Nanobody mutations against RNA polymerase subunit epsilon

The target is DNA-directed RNA polymerase subunit epsilon from Staphylococcaceae.

Target sequence: MAIFKVFFQEVNNKRIIRETTRTRYFEANSESEVRVALKGEDYNIEFVQELSPEHLQYEEANNPDYKVENV

Starting nanobody, numbered sequentially along the chain: QVQLQESGGGLVQPGGSLRLSCAASGDLSSMNLVGWYRQAPGHQRELVAVKRSGGNIKYTESVKGRFTISRDNARKMVYLQMNSLKPEDTAVYYCNAFEVSRVGYPEYPKSYWGQGTQVTVSS

Predicted structure:
């Protein structure tokens, strides 16, 4: 199990409706599991990054909306 | 690269005050986040206070209104003013800073840690 940071934009009918990149965090076994879990969402996924423990600490301290979800 | 060294810890009675200092050996102005963590024996290291480069500050709930974090980039210092100290504040306090590379994806935060300074609050 690892924690992944997902960078995405919201879309509607494949058109970006909010240009600001947003992030969500998931606990999963792989990046592929995360991408599969998000198939039904209206997102343009820009990047998926597995977080090291050091990077996770940064996210917890820096992001007031930090919340880890399960796939 | 940055090296951090804490000072100002010690023994103090409940209700007392201490000011912790953290001297940086390099350029502090490039740090996205500076902060203080603490670790009591048998506990995990916990966040005390962080200050973002944009000025936003976060404190853990148990220290709000008692502790104040500040930074002085010109003097390469980070401070933690601790007032109204309680026995549960007893811990080793660590200075921490994060630098984040802005090269797009992936992100690479790099952390720097001091060696810690002991704060003991007891009657």
């Amino acid at each position: 199990m690892a924690i992944f940071k997902v960078f995405f934009q919201e879309v509607n009918n494949k058109r970006i409706i909010r240009e600001t990149t947003r992030t969500r965090y998931f606990e999963a076994n792989s990046e592929s599991e995360v991408r599969v879990a998000l198939k039904g969402e209206d997102y343009n996924i820009e990047f998926v990054q597995e977080l090291s423990p050091e990077h996770l600490q940064y996210e917890e301290a820096n992001n007031p909306d930090y919340k880890v979800e399960n796939v | 690269q940055v090296q951090l060294q804490e000072s100002g810890g010690g023994l103090v009675q409940p209700g007392g005050s201490l000011r912790l200092s953290c001297a940086a050996s390099g350029d502090l102005s490039s740090m996205n986040l500076v902060g203080w963590y603490r670790q009591a024996p048998g506990h995990q290291r916990e966040l005390v206070a962080v200050k973002r480069s944009g000025g936003n500050i976060k404190y853990t709930e148990s220290v709000k209104g008692r502790f104040t974090i500040s930074r002085d980039n010109a003097r390469k210092m980070v401070y933690l003013q601790m007032n109204s100290l309680k026995p549960e504040d007893t811990a080793v306090y660590y200075c921490n800073a994060f630098e984040v590379s802005r090269v797009g994806y992936p992100e690479y935060p790099k952390s720097y840690w001091g060696q810690g300074t002991q704060v003991t609050v007891s009657s």

All structures and outcomes here are computed predictions, not measurements.

Problem: Trial 1 makes Leu33→Tyr in the binder's CDR1 and Phe98→Glu in CDR3. Leu33 rests against target Tyr58, Ala61 and Asn62, and Phe98 against target Gln57 and Tyr58. How does the pair fare?

Solution: It is far inferior by the score, and the starting design remains the incumbent. No reliable binding arrangement emerges. Extra bulk at 33 or a charge at 98 could each upset the packing around target Tyr58.

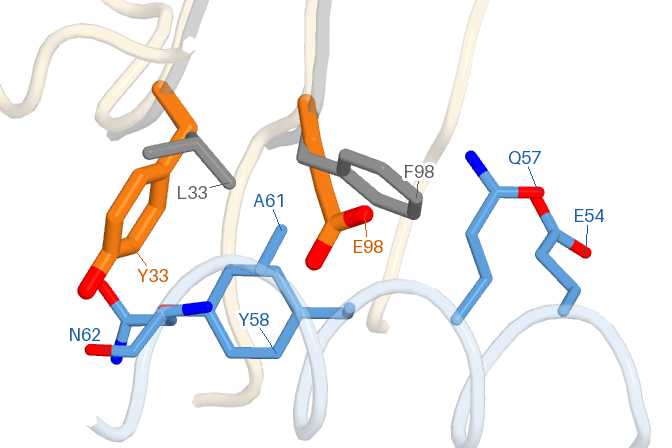
Leu33→Tyr and Phe98→Glu near target Gln57, Tyr58 and Ala61, with old side chains gray, new ones orange and target residues blue. Each close-up shows one of several predicted models, with close polar atoms joined by dashes; only those that persist from model to model count as bonds in the text.

Problem: Trial 2 combines Leu33→Met with Ser111→Phe in CDR3, where the serine touches and hydrogen-bonds to target Glu54. What follows?

Solution: Computed binding goes down sharply, and the placement is uncertain. Phenylalanine lacks serine's hydroxyl and needs much more room, though the methionine may also contribute.

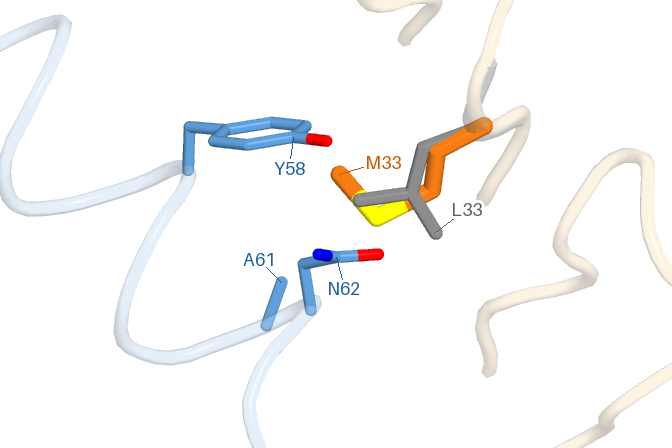
Leu33→Met beside target Tyr58, Ala61 and Asn62.

Problem: Trial 3 pairs Leu33→Tyr with Glu107→Gln in CDR3. Glu107 forms a salt bridge with target Lys5, touches Phe7, bonds through its backbone to Gln49 and lies near the like-charged Glu59. What is the effect?

Solution: The calculation strongly disfavors the pair and finds no dependable complex. Glutamine would ease any repulsion but forfeit the salt bridge, an effect that cannot be separated from the tyrosine's.

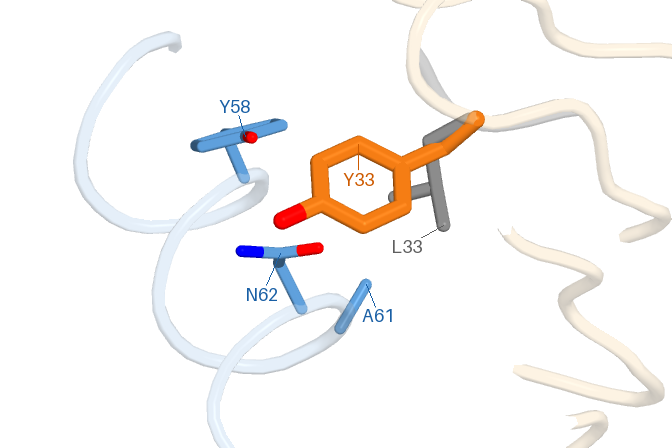
Leu33→Tyr with target Tyr58, Ala61 and Asn62.

Problem: Trial 4 makes Phe98→Ala alone, removing the ring that meets target Gln57 and Tyr58. Does it matter?

Solution: The variant is predicted to bind much worse and cannot be placed with confidence. A methyl group is probably too small to fill the space against the target's helix.

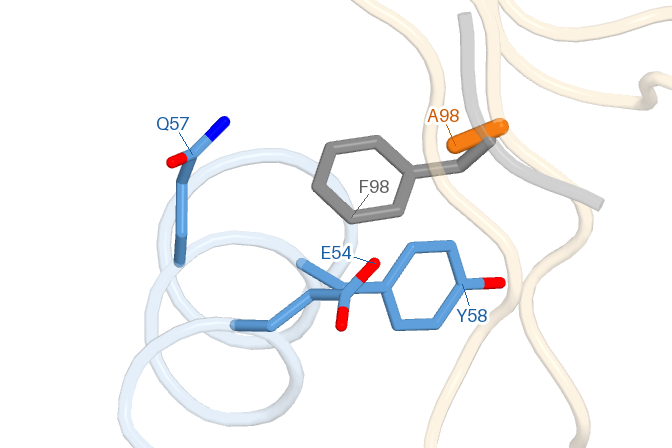
Phe98→Ala near target Glu54, Gln57 and Tyr58.

Problem: Trial 5 joins Glu107→Ser, at the partner of target Lys5, to Pro109→Met. This CDR3 proline lies against target His55 and Tyr58. What happens?

Solution: The mutations are predicted to diminish binding greatly, leaving no trustworthy arrangement. The missing charge is a plausible cause, as is a long side chain in proline's compact place.

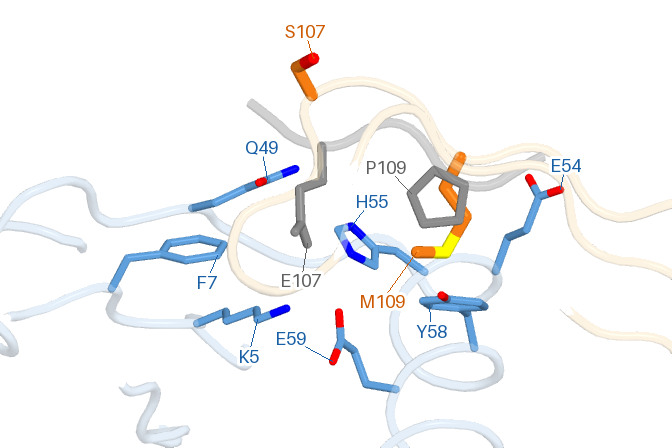
Glu107→Ser and Pro109→Met near target Lys5, Phe7, His55 and Tyr58.

Problem: Trial 6 makes Arg52→Pro in CDR2 and Pro106→Arg in CDR3. Arg52 touches and hydrogen-bonds to target Asn62, while Pro106 contacts target Phe47 and Gln49. How does the exchange compare?

Solution: It is superior by the score and becomes the incumbent. Pro52 meets target Ala61, Arg106 lies on target Phe47, and binder Lys58 gains a hydrogen bond to target Gln57. Binder Tyr105 loses target Phe7, and Glu107 loses its backbone bond to target Gln49. These mixed changes do not clearly explain the gain or assign it to either mutation.

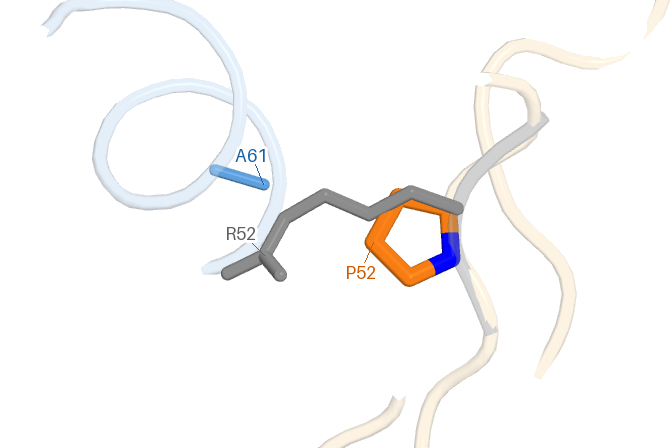
Arg52→Pro beside target Ala61.

Problem: Trial 7 tries Phe98→Val. In the incumbent, the ring contacts target Glu54, His55 and Tyr58. What does valine do here?

Solution: Computed binding goes up, and Val98 is carried forward. It touches only target Tyr58, and the nanobody shifts. Binder Tyr37 gains a hydrogen bond to target Gln57, while Lys58 loses its own. Binder Leu33 and Val50 now reach target Ala61, which Pro52 leaves. Valine may let the helix settle while supplying nonpolar bulk that alanine lacked in the earlier background.

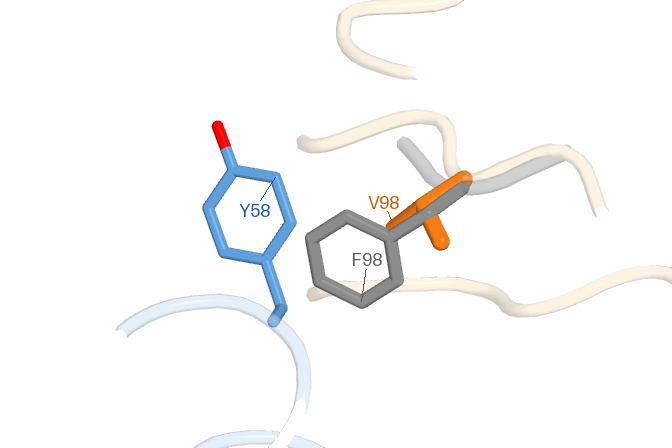
Phe98→Val next to target Tyr58.

Problem: Trial 8 makes Pro52→Met, where the proline now touches target Asn62. Does a longer, flexible side chain change things?

Solution: Predicted binding is about the same, so Pro52 stays. Methionine also touches target Asn62. Binder Leu47 reaches target Ala61, and binder Lys58 bonds to the backbone of target Glu60, without a clear benefit. Position 52 seems to accept either shape.

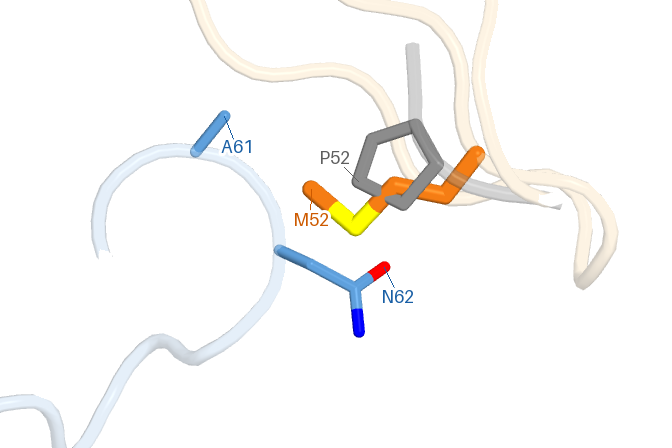
Pro52→Met near target Ala61 and Asn62.

Problem: Trial 9 combines Asn32→Tyr in CDR1 with Tyr105→Ser in CDR3. Asn32 touches target Tyr58. Tyr105 covers target Phe7, Glu46 and Phe47 and hydrogen-bonds to Glu46. What results?

Solution: The pair is disfavored by the calculation. Tyr32 keeps the Tyr58 contact and adds a hydrogen bond to target Asn62, but Ser105 only grazes the two phenylalanines. Among other rearrangements, binder Glu107 loses its salt bridge. The losses on the target's strands probably outweigh the additions along its helix.

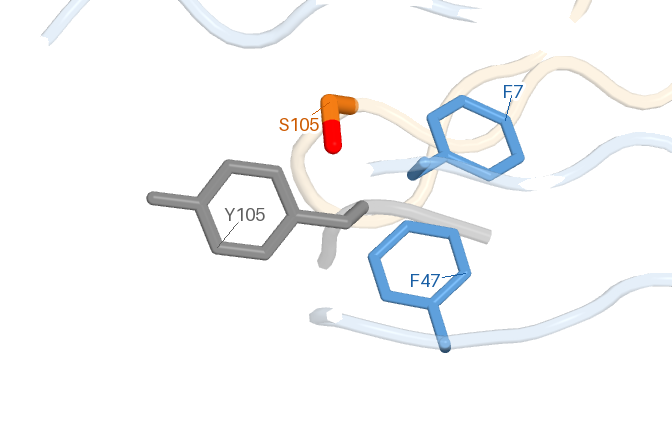
Tyr105→Ser beside target Phe7 and Phe47.

Problem: Trial 10 makes Leu33→Ser together with Pro52→Met. Leu33 spans target Tyr58, Ala61 and Asn62, and Pro52 touches Asn62. How do they do together?

Solution: This variant is predicted to bind worse. Ser33 hydrogen-bonds to target Asn62 but gives up leucine's packing, and binder Val50 loses target Ala61. Since Met52 alone was neutral, serine is the likelier cause, suggesting that a polar bond poorly replaces nonpolar contact here.

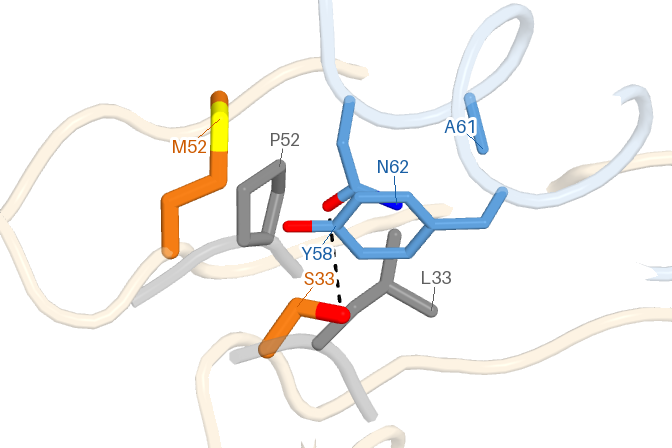
Leu33→Ser and Pro52→Met with target Tyr58, Ala61 and Asn62.

Problem: Trial 11 pairs Asn56→Ser in CDR2 with Pro109→Val. Asn56 has no lasting contact with the target, and Pro109 now touches only target His55. What is the outcome?

Solution: The pair is predicted to boost binding, and both mutations enter the incumbent. Val109 contacts target Glu54, His55 and Tyr58. Binder Asn96 gains a hydrogen bond to target Gln57, and binder Lys58 gains one to the backbone of target Glu60. Ser56 still makes no steady contact, so valine's fit is the more plausible explanation, although it is not tested alone.

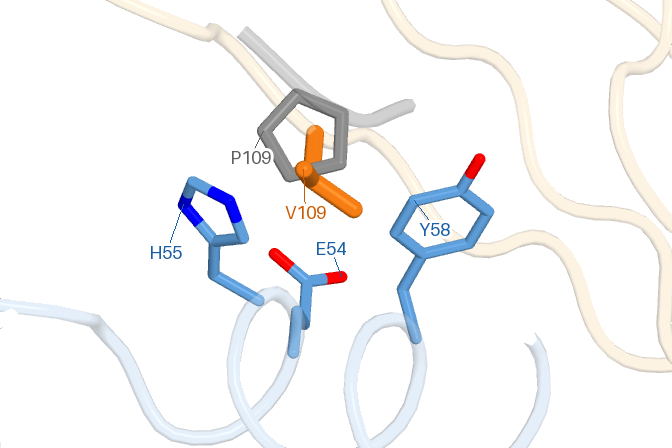
Pro109→Val beside target Glu54, His55 and Tyr58.

Problem: Trial 12 makes Leu33→Tyr with Val100→Ile in CDR3. Both original residues touch target Tyr58, and Leu33 also meets Ala61 and Asn62. How do larger side chains fare?

Solution: Computed binding drops steeply. Tyr33 keeps target Tyr58 and Ala61 and bonds to Gln57, but leaves Asn62. Ile100 still touches Tyr58. The contacts hardly explain so large a fall, though crowding is possible, and every variant with Tyr33 has scored poorly.

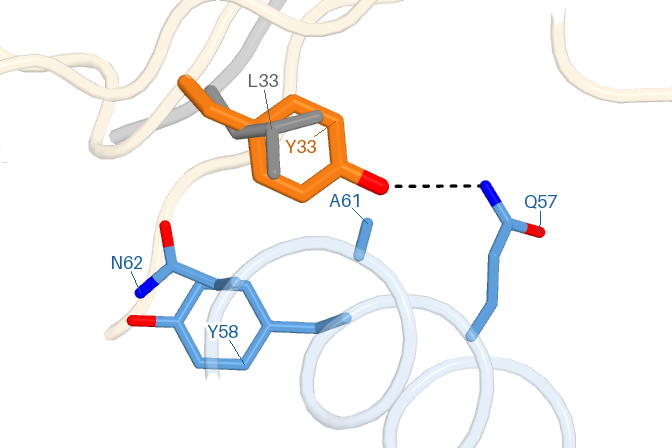
Leu33→Tyr among target Gln57, Tyr58, Ala61 and Asn62.

Problem: Trial 13 makes Val109→Thr and Lys110→Asn in CDR3. Val109 sits against target Glu54, His55 and Tyr58, while Lys110 merely brushes Glu54. What changes?

Solution: The result is far inferior by the score, with no convincing placement. Threonine resembles valine in shape but puts a hydroxyl into a packed spot. Removing a positive charge near target Glu54 could also matter.

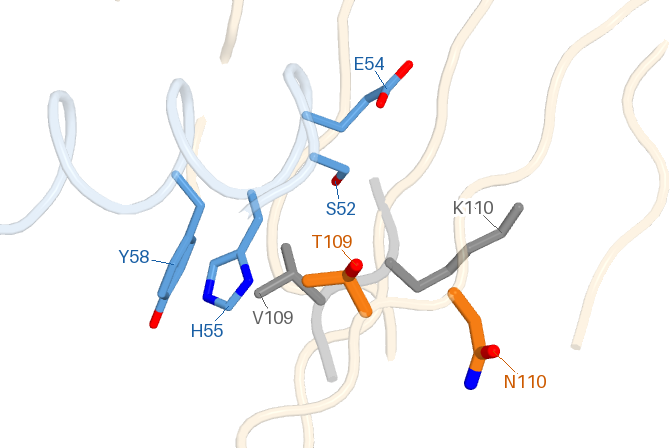
Val109→Thr and Lys110→Asn near target Glu54, His55 and Tyr58.

Problem: Trial 14 makes Val109→Asn alone, at the same contact with target Glu54, His55 and Tyr58. How is an amide received?

Solution: It is strongly disfavored by the calculation, and the complex becomes uncertain. Taken with the threonine and methionine variants, this suggests that position 109 prefers a compact nonpolar side chain.

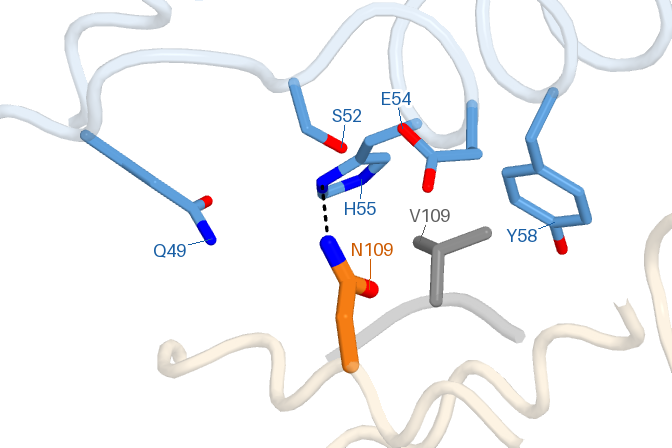
Val109→Asn near target Gln49, Glu54, His55 and Tyr58.

Problem: Trial 15 introduces Val50→Phe and Lys58→Tyr in CDR2. Val50 touches target Ala61, and binder Lys58 hydrogen-bonds to the backbone of target Glu60. What do the aromatic rings bring?

Solution: The variant is predicted to bind far worse. Phe50 still meets target Ala61, but the binder's new Tyr58 finds no stable contact, and Leu33 loses target Asn62. Either the lost lysine bond or extra bulk against the helix could be responsible.

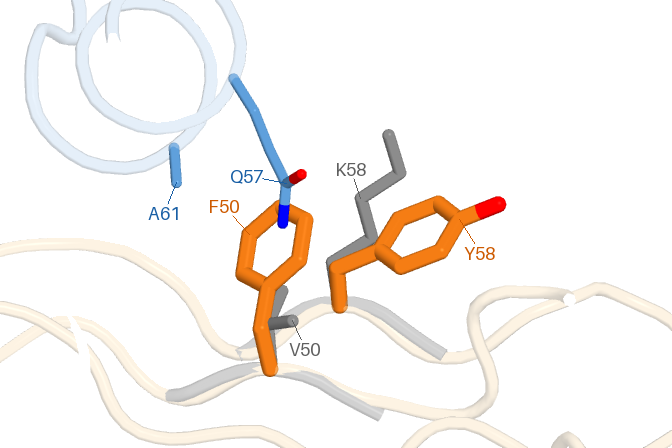
Val50→Phe and Lys58→Tyr near target Gln57 and Ala61.

Problem: Trial 16 tests Glu107→Ser alone. The glutamate pairs with target Lys5, touches Phe7 and His55, hydrogen-bonds to His55 and Gln49, and remains close to Glu59. Which way does the balance go?

Solution: Computed binding goes down heavily, and no reliable arrangement is found. Glutamate's charge and reach appear to be worth more than any relief from repulsion by target Glu59, consistent with the earlier variants at 107.

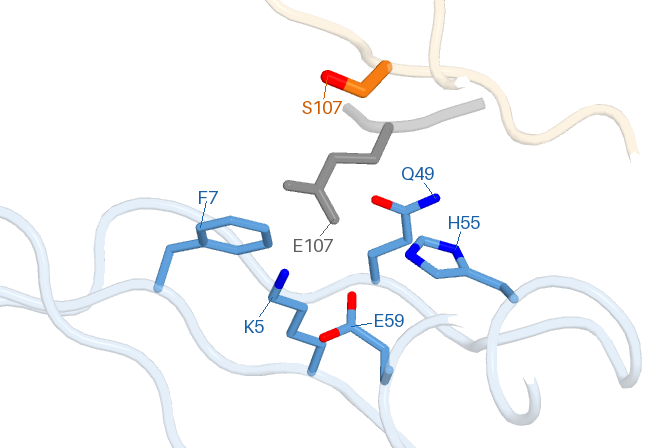
Glu107→Ser near target Lys5, Phe7, Gln49, His55 and Glu59.

Problem: Trial 17 makes Tyr105→Leu and Arg106→Ile. Both original residues lie on target Phe47, and Tyr105 also touches Phe7 and bonds to Glu46. How do aliphatic replacements compare?

Solution: They are predicted to diminish binding substantially. Both keep the same packing partners, but leucine cannot hydrogen-bond to target Glu46. Nonpolar contact alone seems insufficient here, although the loss of arginine may share the blame.

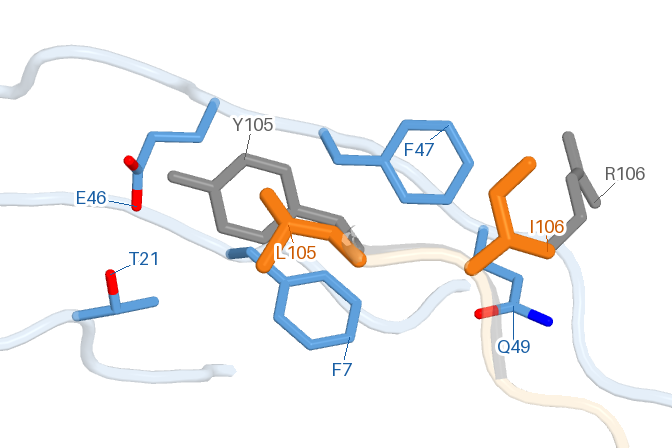
Tyr105→Leu and Arg106→Ile beside target Phe7, Glu46 and Phe47.

Problem: Trial 18 combines Asn96→Arg and Arg106→Lys in CDR3. Asn96 hydrogen-bonds to target Gln57, and Arg106 rests on target Phe47. What does the calculation say?

Solution: The pair is much inferior by the score. Lys106 keeps the Phe47 contact, but Arg96 scarcely touches target Glu54 and Gln57. The nanobody shifts, and its Tyr37 loses hold of Gln57. Arginine may be too long for this polar cluster, though the lysine's role is unresolved.

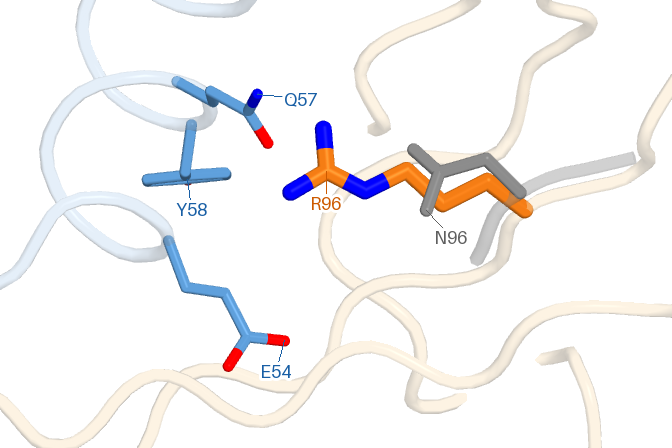
Asn96→Arg near target Glu54, Gln57 and Tyr58.

The best design overall comes from trial 11 and carries Arg52→Pro, Asn56→Ser, Phe98→Val, Pro106→Arg and Pro109→Val. It is predicted to bind far better than the starting nanobody, with moderate confidence in the modelled interface.

Final sequence: QVQLQESGGGLVQPGGSLRLSCAASGDLSSMNLVGWYRQAPGHQRELVAVKPSGGSIKYTESVKGRFTISRDNARKMVYLQMNSLKPEDTAVYYCNAVEVSRVGYREYVKSYWGQGTQVTVSS

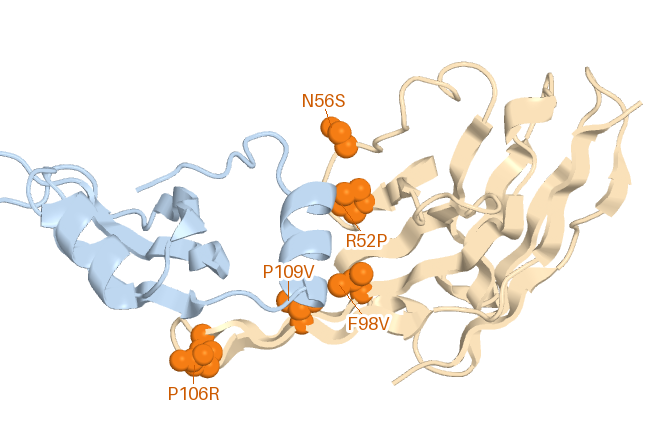
The whole final complex, with the target pale blue, the binder pale orange and side chains that differ from the start as orange spheres.

Along the target's helix, the predictions favor modest nonpolar side chains: binder Leu33, Val98, Val100 and Val109 around target Tyr58, and Val50 against target Ala61. Polar contacts accompany them, with binder Tyr37 and Asn96 bonding to target Gln57, binder Lys58 to the backbone of target Glu60, and binder Ser111 to target Glu54. Position 52 tolerates proline or methionine.

On the target's strands, the predictions favor an acidic Glu107 facing target Lys5 and an aromatic, hydrogen-bonding Tyr105 across target Phe7, Glu46 and Phe47, with Arg106 alongside. The clearest things to avoid, each tested alone, are alanine at 98, serine at 107 and asparagine at 109. Paired mutations also argue, less directly, against replacing Leu33 or Tyr105 and against adding bulk at 50, 96 or 111.